The target is the protein component of ribonuclease P from Rikenellaceae (possibly one domain of it), the partner of the RNA that trims precursor tRNAs.

Target: MTKVERLHTEGKKYYSYPYRLYVLDNTDGDADETVISVPKKIFKRAVKRNLVRRRTREALRHIKKECPDFAGKDILMVYTANEILEYGKIAECLSNALAKVAQGA

The binder is an antibody Fv, with a heavy chain (HC) and a light chain (LC).

Starting design: VH: QVQLQESGPGLVKPSETLSLTCTVSGGSITGAFIFWTWIRQSPGKGLEWIGHILLAGITDYNPSLKSRLTISIDTSKTQFSLKLSSVTAADTAIYYCVRYNIAPPSDIWGQGTMVTVSS VL: DIQMTQSPSSLSASVGDRVTITCQASQDVYDNLNWYQQKPGKAPKLLIYDATSLQTGVPSRFSGSGSGTDFTFTISSLQPEDIATYFCQHYTYYGYAFGGGTKVEIK

Co-folded model of the target and the binder:
């Protein structure tokens, strides 16, 4: 079972529109893994999916830089909106979603 | 201990721009989960969220105010600010600045400053 | 836009009474709902976060419940120092909005 498959099936679920998160503690001694999934069934064009991924990665970089509490976690992030949100909204929404993870809920 | 203090004119004429500054002391202005927030309260009314700014300069505004509103942050001065253009009597309120941490949730409020819009 | 309908707008109760305040959101806000207390002449203070979690230093007589669209705030045994206005507040994609408030008085 891949780590992505394990995250999806066994991960603790957190939801804050437009993100659904699946989180596991990384107990395997390998590097923490973060996967950003943008469903092809919602966005048929790769350029749109890549734009969402790029905005999400940039927001995540800023959040991780300021918050060390994510160390030791593997995270799958699924984007669920049917539109491409502006970077500011993505960053705000991702912050809200990850705040729940940081609280250890 | 972090403290917040609002400053700006208490009286503003209709159609002019309301400008307030929040000075943050006793702590860092950094943090991924810190939302630097403006909230107002009309006399005898409830609370209204105006908007907020994150350290990376990312803003979000109340849709009812968005067309007239600018929130900005100056990290070198440990300040963030509010500009609300074209004010009317409906903008008369007590204005609060708030440091809102969302993980774990905690809030630090300024004392509030009364702003009256009148001729 | 998400509207928050808070009820009642005011109430009077005796010391020791159980007090219940409700908030209804026009759309699903999940558990992204906070409760604030504002004493006269003071800034609001966070009591309950994420629907049910008690903020540090808040007495255990305060509690919150609910998820989705229907939320309840309870004071299990009203004390004289609990005279205040109480507000619910959501934080979702649509931004942040407060309920209209509930003024609590002692008989």
């Amino acid at each position: 079972m891949t780590k992505v498959e394990r995250l999806h099936t066994e991960g603790k679920k957190y939801y804050s529109y437009p993100y659904r998160l699946y989180v596991l503690d990384n107990t395997d001694g390998d590097a923490d893994e973060t996967v950003i999934s943008v469903p092809k069934k919602i966005f048929k064009r790769a350029v749109k999916r890549n734009l969402v991924r790029r905005r999400t990665r940039e927001a995540l970089r800023h959040i991780k830089k300021e918050c060390p509490d994510f160390a030791g976690k593997d995270i799958l992030m699924v984007y669920t909106a049917n539109e491409i949100l502006e970077y500011g909204k993505i960053a705000e929404c991702l912050s809200n979603a990850l705040a729940k993870v940081a609280q250890g809920a | 201990q972090v403290q917040l203090q609002e400053s700006g004119p208490g009286l503003v004429k209709p159609s002019e721009t309301l400008s307030l500054t929040c000075t943050v002391s006793g702590g860092s202005i950094t943090g991924a989960f810190i939302f630097w927030t403006w909230i107002r309260q009309s006399p005898g009314k409830g609370l209204e969220w105006i908007g907020h700014i994150l350290l990376a300069g990312i803003t979000d505004y109340n849709p009812s105010l968005k067309s007239r509103l600018t929130i900005s942050i100056d990290t070198s001065k440990t300040q963030f600010s509010l500009k609300l253009s074209s004010v009317t009597a409906a903008d008369t309120a007590i204005y609060y600045c708030v440091r809102y941490n969302i993980a774990p949730p905690s809030d630090i409020w300024g004392q509030g400053t009364m702003v009256t819009v009148s001729s | 836009d998400i509207q928050m309908t808070q009820s009642p707008s005011s109430l009077s109760a005796s010391v020791g009474d159980r007090v219940t305040i409700t908030c209804q959101a026009s759309q699903d806000v999940y558990d992204n709902l906070n409760w604030y207390q504002q004493k006269p002449g003071k800034a609001p203070k966070l009591l309950i976060y994420d629907a049910t979690s008690l903020q540090t230093g808040v007495p255990s007589r305060f509690s919150g419940s609910g998820s989705g669209t229907d939320f309840t705030f309870t004071i299990s045994s009203l004390q004289p120092e609990d005279i205040a206005t109480y507000f619910c507040q959501h934080y979702t994609y649509y931004g942040y909005a407060f309920g209209g408030g509930t003024k609590v008085e002692i008989k």

Residues are numbered straight along each chain, not by an antibody scheme. Nothing here is measured: the complexes are computer models, and every outcome is a prediction from judging those modelled interfaces.

The starting design sits mostly on target helices, with HC doing much of the work. HC F33, in CDR-H1, packs among the target's I63, C67, F70, S95, L98 and A99. In CDR-H2, HC H52 hydrogen-bonds to the target's E92, while HC D60 pairs with K89 but also sits close to the like-charged E92. HC I102, in CDR-H3, packs on S95, N96 and A99. On the LC side, D31 forms a salt bridge with the target's K100, Y91 packs on N96, and Y93 reaches Y17, L85 and C93.

Each round edits the template, meaning the best design so far.

**Round 1: LC Y91E**

Probably, LC Y91E leaves the binder binding the target much less tightly, so the template stays. Y91 sits in CDR-L3 and packs on the target's N96. With E91 the model finds no placement it can trust, so there are no new contacts to read. A likely reason is that a charged side chain is a poor stand-in for an aromatic ring here.

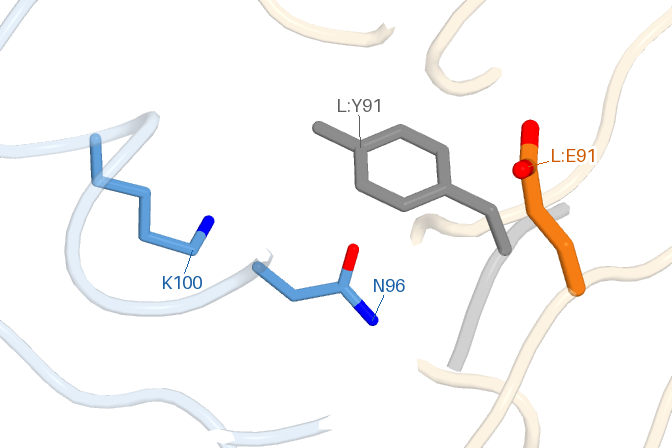
Close-up of LC Y91E, old side chain gray and new one orange, with the target's N96 and K100 in blue. Only one of the repeated predictions is pictured each time, with dashes for its possible hydrogen bonds; only those that persist from model to model count as bonds in the text.

**Round 2: LC Y49S**

In terms of binding the target, LC Y49S presumably makes the binder about on par with the template, which is kept. Y49 is a framework residue that only grazes the target's Q103, and S49 has no lasting contact at all. Giving up a large ring probably costs little where it was hardly in use.

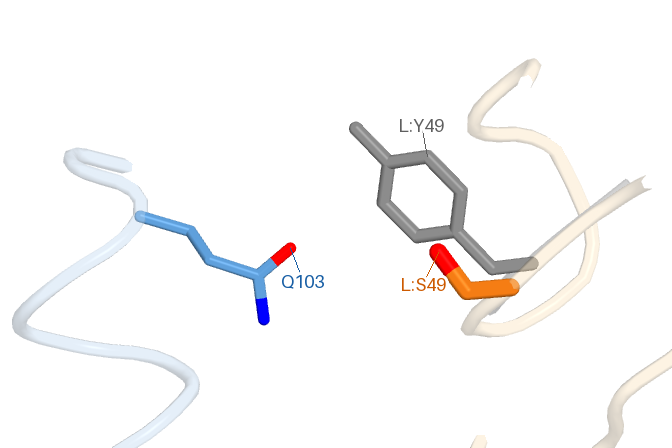
Close-up of LC Y49S beside the target's Q103.

**Round 3: HC L54F**

If the binder takes on HC L54F, its engagement with the target will likely be greatly enhanced, and F54 joins the template. In CDR-H2, L54 hardly reaches the target's S95. F54 packs on A91 and E92 instead, and its neighbor HC L55 now packs on H62 and I63. The larger aromatic side chain probably covers target surface that leucine leaves bare.

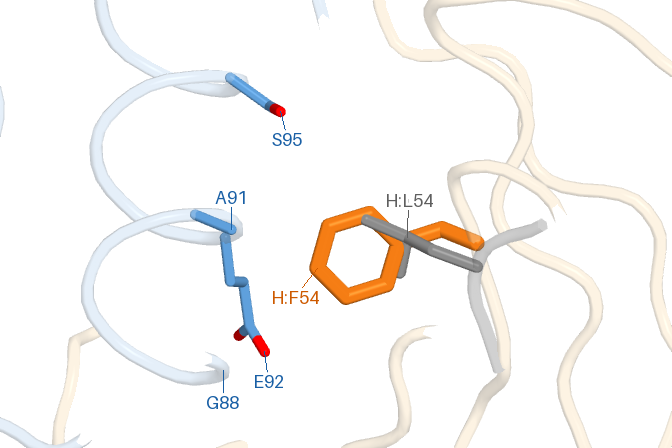
Close-up of HC L54F with the target's G88, A91, E92 and S95.

**Round 4: HC F33D**

Binding after HC F33D is predicted to be far weaker, and the template is unchanged. F33 packs on the target's C67, F70, S95, L98 and A99, a largely greasy setting. With D33 the model offers no dependable placement. The inference is simple: a negative charge is badly suited to a spot that phenylalanine fills with hydrophobic contact.

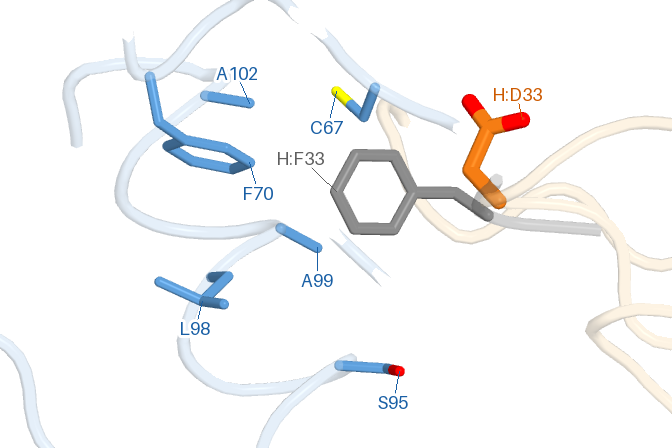
Close-up of HC F33D, the variant laid onto the earlier design's pose, with the target's C67, F70, S95, L98, A99 and A102.

**Round 5: HC L55K**

The sequence containing HC L55K is predicted to bind the target more loosely, so L55 stays. L55, in CDR-H2, packs on the target's H62 and I63, and its backbone hydrogen-bonds to H62. K55 trades all that for a salt bridge with E66. The new charge pair probably doesn't repay the lost hydrophobic packing.

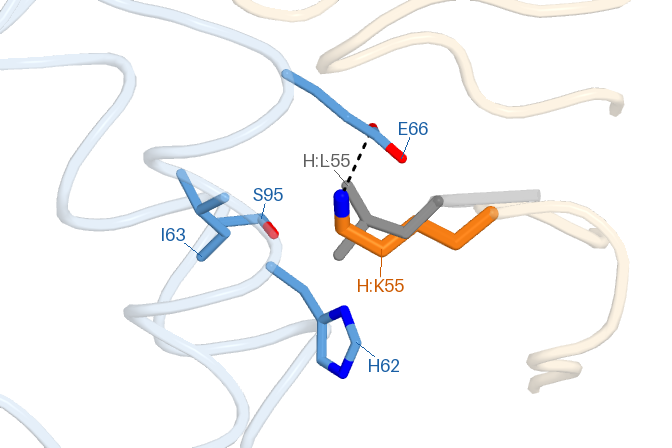
Close-up of HC L55K with the target's H62, I63, E66 and S95.

**Round 6: HC G31S/L55I**

HC G31S/L55I yields a binder that, compared to the template, is expected to grip the target less firmly; neither edit is kept. S31 in CDR-H1 just brushes E66, as G31 did. I55 still packs on H62 and I63 and adds E66, though the backbone hydrogen bond to H62 is gone. The contacts don't settle the cause, and the two edits can't be separated.

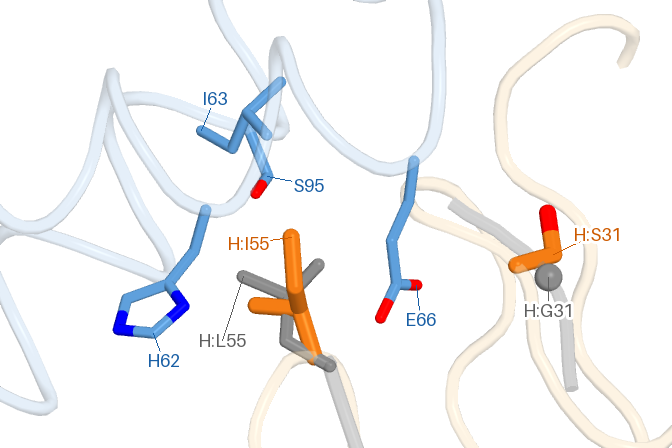
Close-up of HC G31S/L55I with the target's H62, I63, E66 and S95.

**Round 7: LC D31E**

Probably, LC D31E leaves the binder binding the target about as tightly, and the template keeps D31. This CDR-L1 residue forms a salt bridge with the target's K100, and E31 forms the same one. Both side chains carry a negative charge, which is likely what counts here.

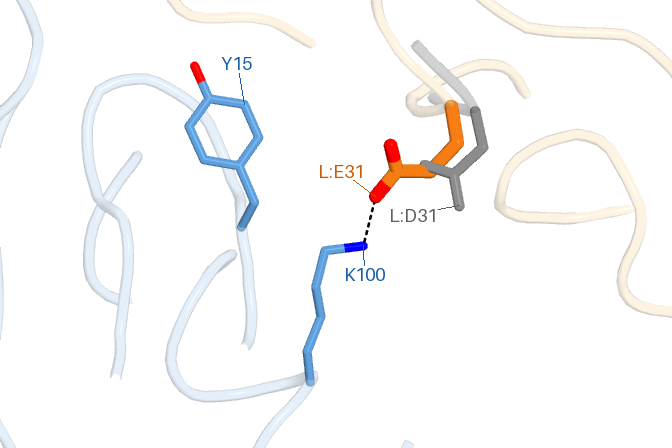
Close-up of LC D31E with the target's Y15 and K100.

**Round 8: LC N32A/Y91H**

In terms of binding the target, LC N32A/Y91H presumably makes the binder superior to the template, and both edits are carried forward. N32, in CDR-L1, barely meets the target's K100, and A32 doesn't meet it steadily. H91 also gives up the packing on N96. The one listed gain is elsewhere, with HC D60 packing on K89. So the contacts don't explain the improvement, and the credit can't be split. H91 does show that the N96 packing lost in round 1 isn't indispensable.

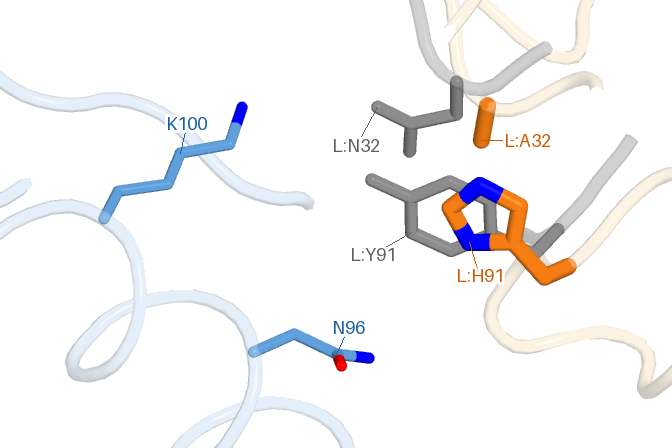
Close-up of LC N32A/Y91H with the target's N96 and K100.

**Round 9: HC F35I/P105N**

If the binder takes on HC F35I/P105N, its engagement with the target will likely be severely impaired, so the template stands. F35, in CDR-H1, packs on the target's E92, and I35 has no stable contact. In CDR-H3, N105 skims Q103 just as P105 did. That makes the lost ring at 35 the likelier culprit, but the pair was only tried together.

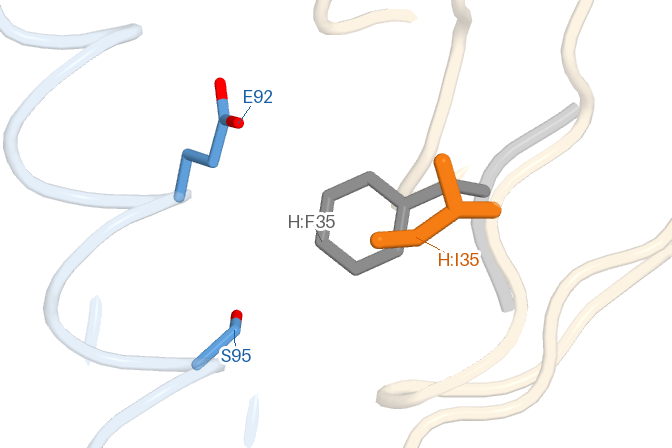
Close-up of HC F35I with the target's E92 and S95.

**Round 10: HC F54L**

Binding after HC F54L is predicted to be far weaker, so F54 remains. This reverses round 3 on the newer template. L54 drops the packing on the target's A91 and E92 and falls back to a faint touch on S95, and HC L55 loses its packing on H62 and I63. Again, leucine is probably too small to cover this patch.

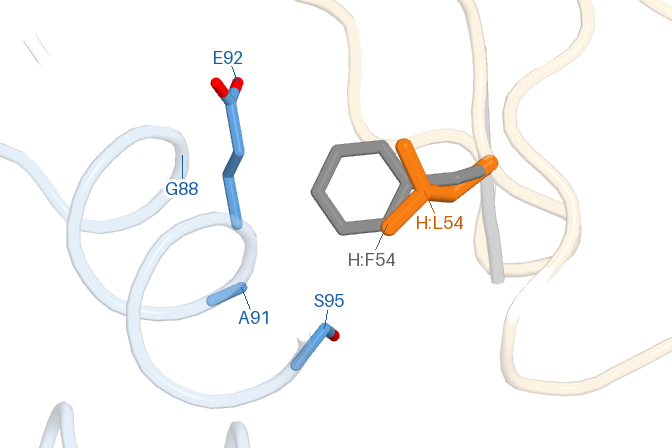
Close-up of HC F54L with the target's G88, A91, E92 and S95.

**Round 11: HC A56G**

The sequence containing HC A56G is predicted to bind the target with roughly unchanged tightness, and A56 stays. In CDR-H2, A56 only just meets the target's E66, and G56 has no lasting contact. Removing one methyl group from the fringe probably matters little.

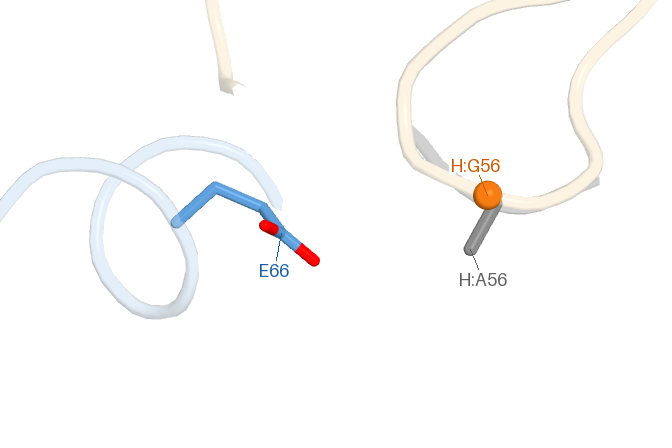
Close-up of HC A56G beside the target's E66.

**Round 12: HC F35W**

HC F35W yields a binder that, compared to the template, is expected to grip the target about as firmly; F35 is kept. W35 holds the packing on the target's E92 and adds S95. Both side chains are large and aromatic, so the swap likely preserves what this position offers.

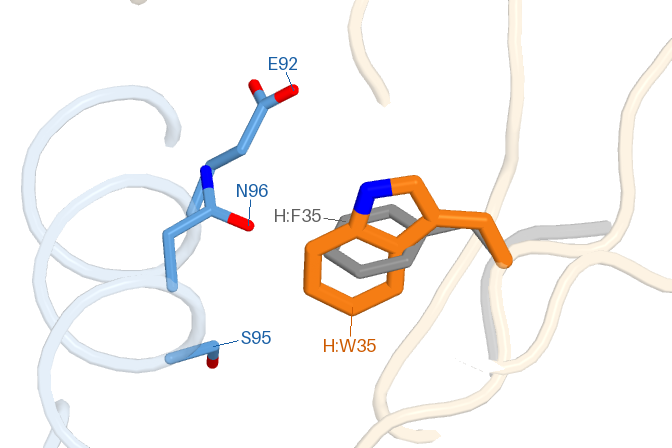
Close-up of HC F35W with the target's E92, S95 and N96.

**Round 13: HC L55A**

Probably, HC L55A leaves the binder binding the target less tightly, and L55 is retained. L55 packs on the target's H62, I63 and E66, while A55 merely skims H62 and E66. Alanine is probably too short to fill the space. A few contacts gained elsewhere, including HC F35 and I102 on S95, don't make up for it.

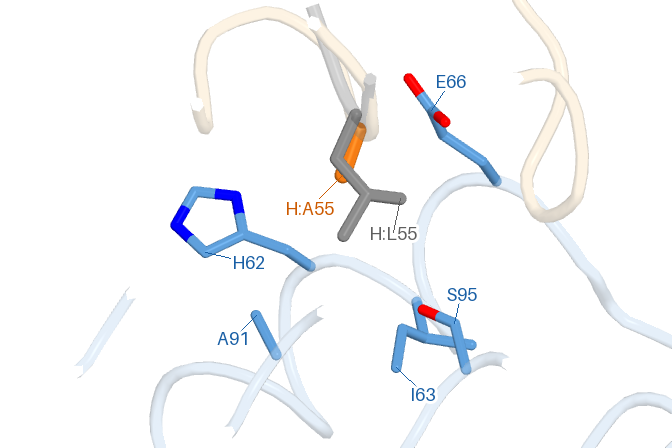
Close-up of HC L55A with the target's H62, I63, E66, A91 and S95.

**Round 14: HC T59M**

In terms of binding the target, HC T59M presumably makes the binder about on par with the template, which doesn't change. T59, in CDR-H2, scarcely meets the target's G88, and M59 has no steady contact. A longer, greasier side chain probably gains little where it finds nothing to pack against.

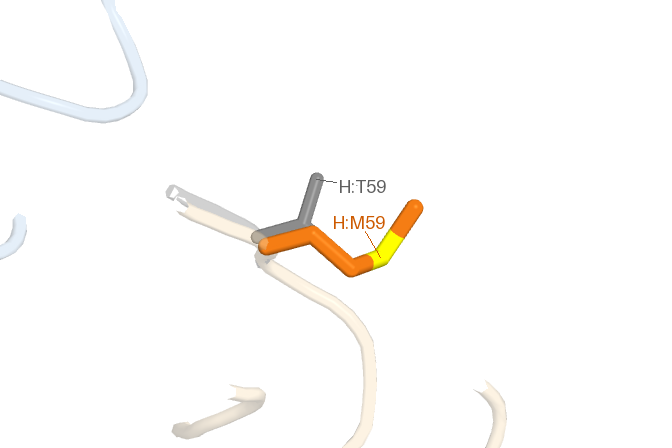
Close-up of HC T59M, with no target residue close enough to be drawn.

**Round 15: HC D60N**

If the binder takes on HC D60N, its engagement with the target will likely be enhanced, and N60 enters the template. D60 has a salt bridge with the target's K89 but sits near E92, which is also negative. N60 gives up the salt bridge, yet its side chain hydrogen-bonds to the backbone of G88 and K89 and to E92. Removing the clash of like charges probably outweighs losing the salt bridge.

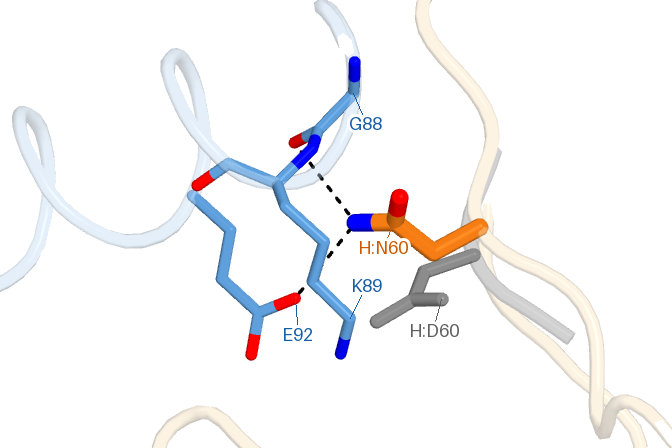
Close-up of HC D60N with the target's G88, K89 and E92.

**Round 16: HC A32N/P104S**

Binding after HC A32N/P104S is predicted to be weaker, so neither edit is kept. A32, in CDR-H1, packs on the target's E66 and C67, and N32 keeps only C67. In CDR-H3, P104 grazes Q103 and S104 loses even that. A polar side chain may suit the spot beside C67 less well than a small greasy one, but the two edits aren't isolated.

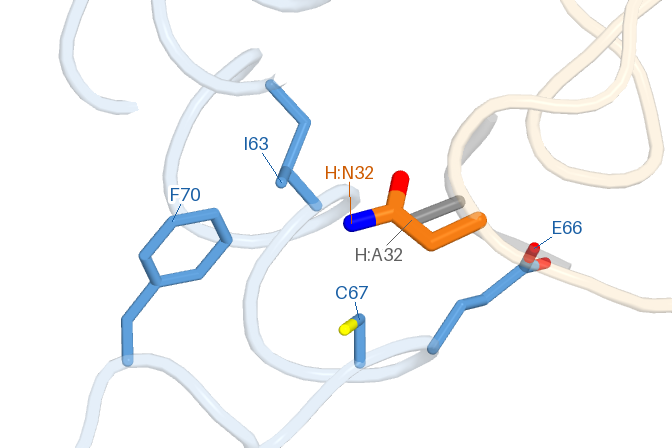
Close-up of HC A32N with the target's I63, E66, C67 and F70.

**Round 17: HC F33Y/F54L**

The sequence containing HC F33Y/F54L is predicted to bind the target more loosely, and the template stands. Y33 keeps most of F33's packing but loses S95. L54 still packs on A91 but no longer on E92. Since F54L alone fared badly in round 10, it probably contributes here; what Y33 does by itself remains open.

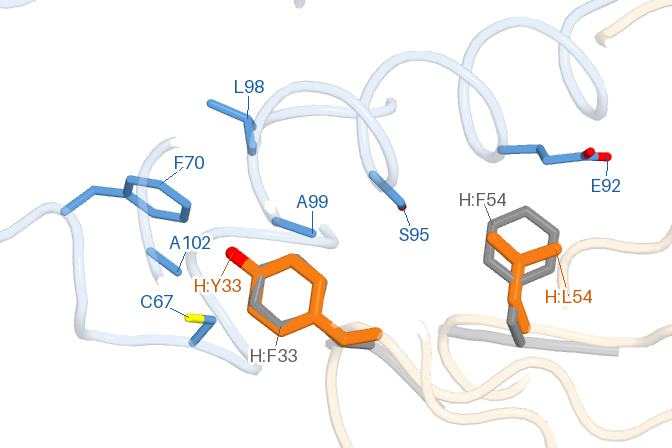
Close-up of HC F33Y/F54L with the target's C67, F70, E92, S95, L98, A99 and A102.

**Where it ends up**

The best design is the round 15 template: the start plus HC L54F, LC N32A/Y91H and HC D60N. It is predicted to bind far better than the start.

Final design: VH: QVQLQESGPGLVKPSETLSLTCTVSGGSITGAFIFWTWIRQSPGKGLEWIGHIFLAGITNYNPSLKSRLTISIDTSKTQFSLKLSSVTAADTAIYYCVRYNIAPPSDIWGQGTMVTVSS VL: DIQMTQSPSSLSASVGDRVTITCQASQDVYDALNWYQQKPGKAPKLLIYDATSLQTGVPSRFSGSGSGTDFTFTISSLQPEDIATYFCQHHTYYGYAFGGGTKVEIK

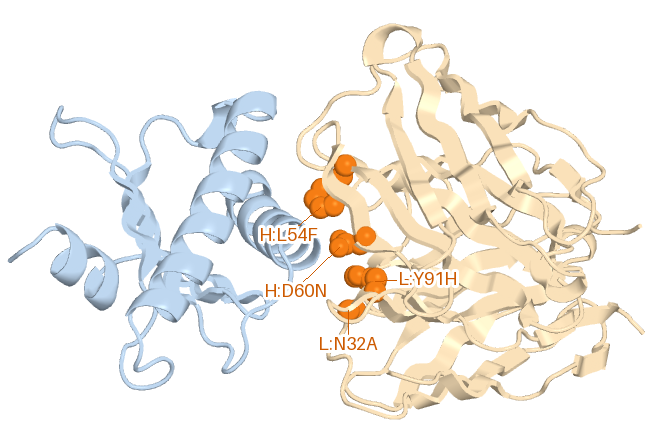
The whole final complex, target pale blue and binder pale orange, with the side chains that differ from the start as orange spheres.

**What this target wants from a binder**

The predictions favor a mostly hydrophobic HC surface against the target's helices, with polar groups placed at its edge.

- HC 33 wants a large aromatic without charge. Phenylalanine is the safe choice, aspartate is the one to avoid, and tyrosine is unresolved.
- HC 54 wants phenylalanine over A91 and E92. Leucine loses out in both directions of the swap.
- HC 55 wants leucine. Lysine and alanine both look weaker, and isoleucine does too, though it was only tried alongside G31S.
- HC 35 accepts phenylalanine or tryptophan. Isoleucine looks risky, with the doubt that P105N came with it.
- HC 60 favors a neutral side chain that can hydrogen-bond, as asparagine does, over a negative one beside E92.

On LC, position 31 takes either acid opposite K100. Position 91 tolerates histidine, at least together with N32A, but not glutamate. Positions at the fringe, such as HC 56, HC 59 and LC 49, change little when edited, so they are poor places to look for gains. HC H52, HC I102 and LC Y93 also touch the target in the final model, but they were never edited, so their importance is untested.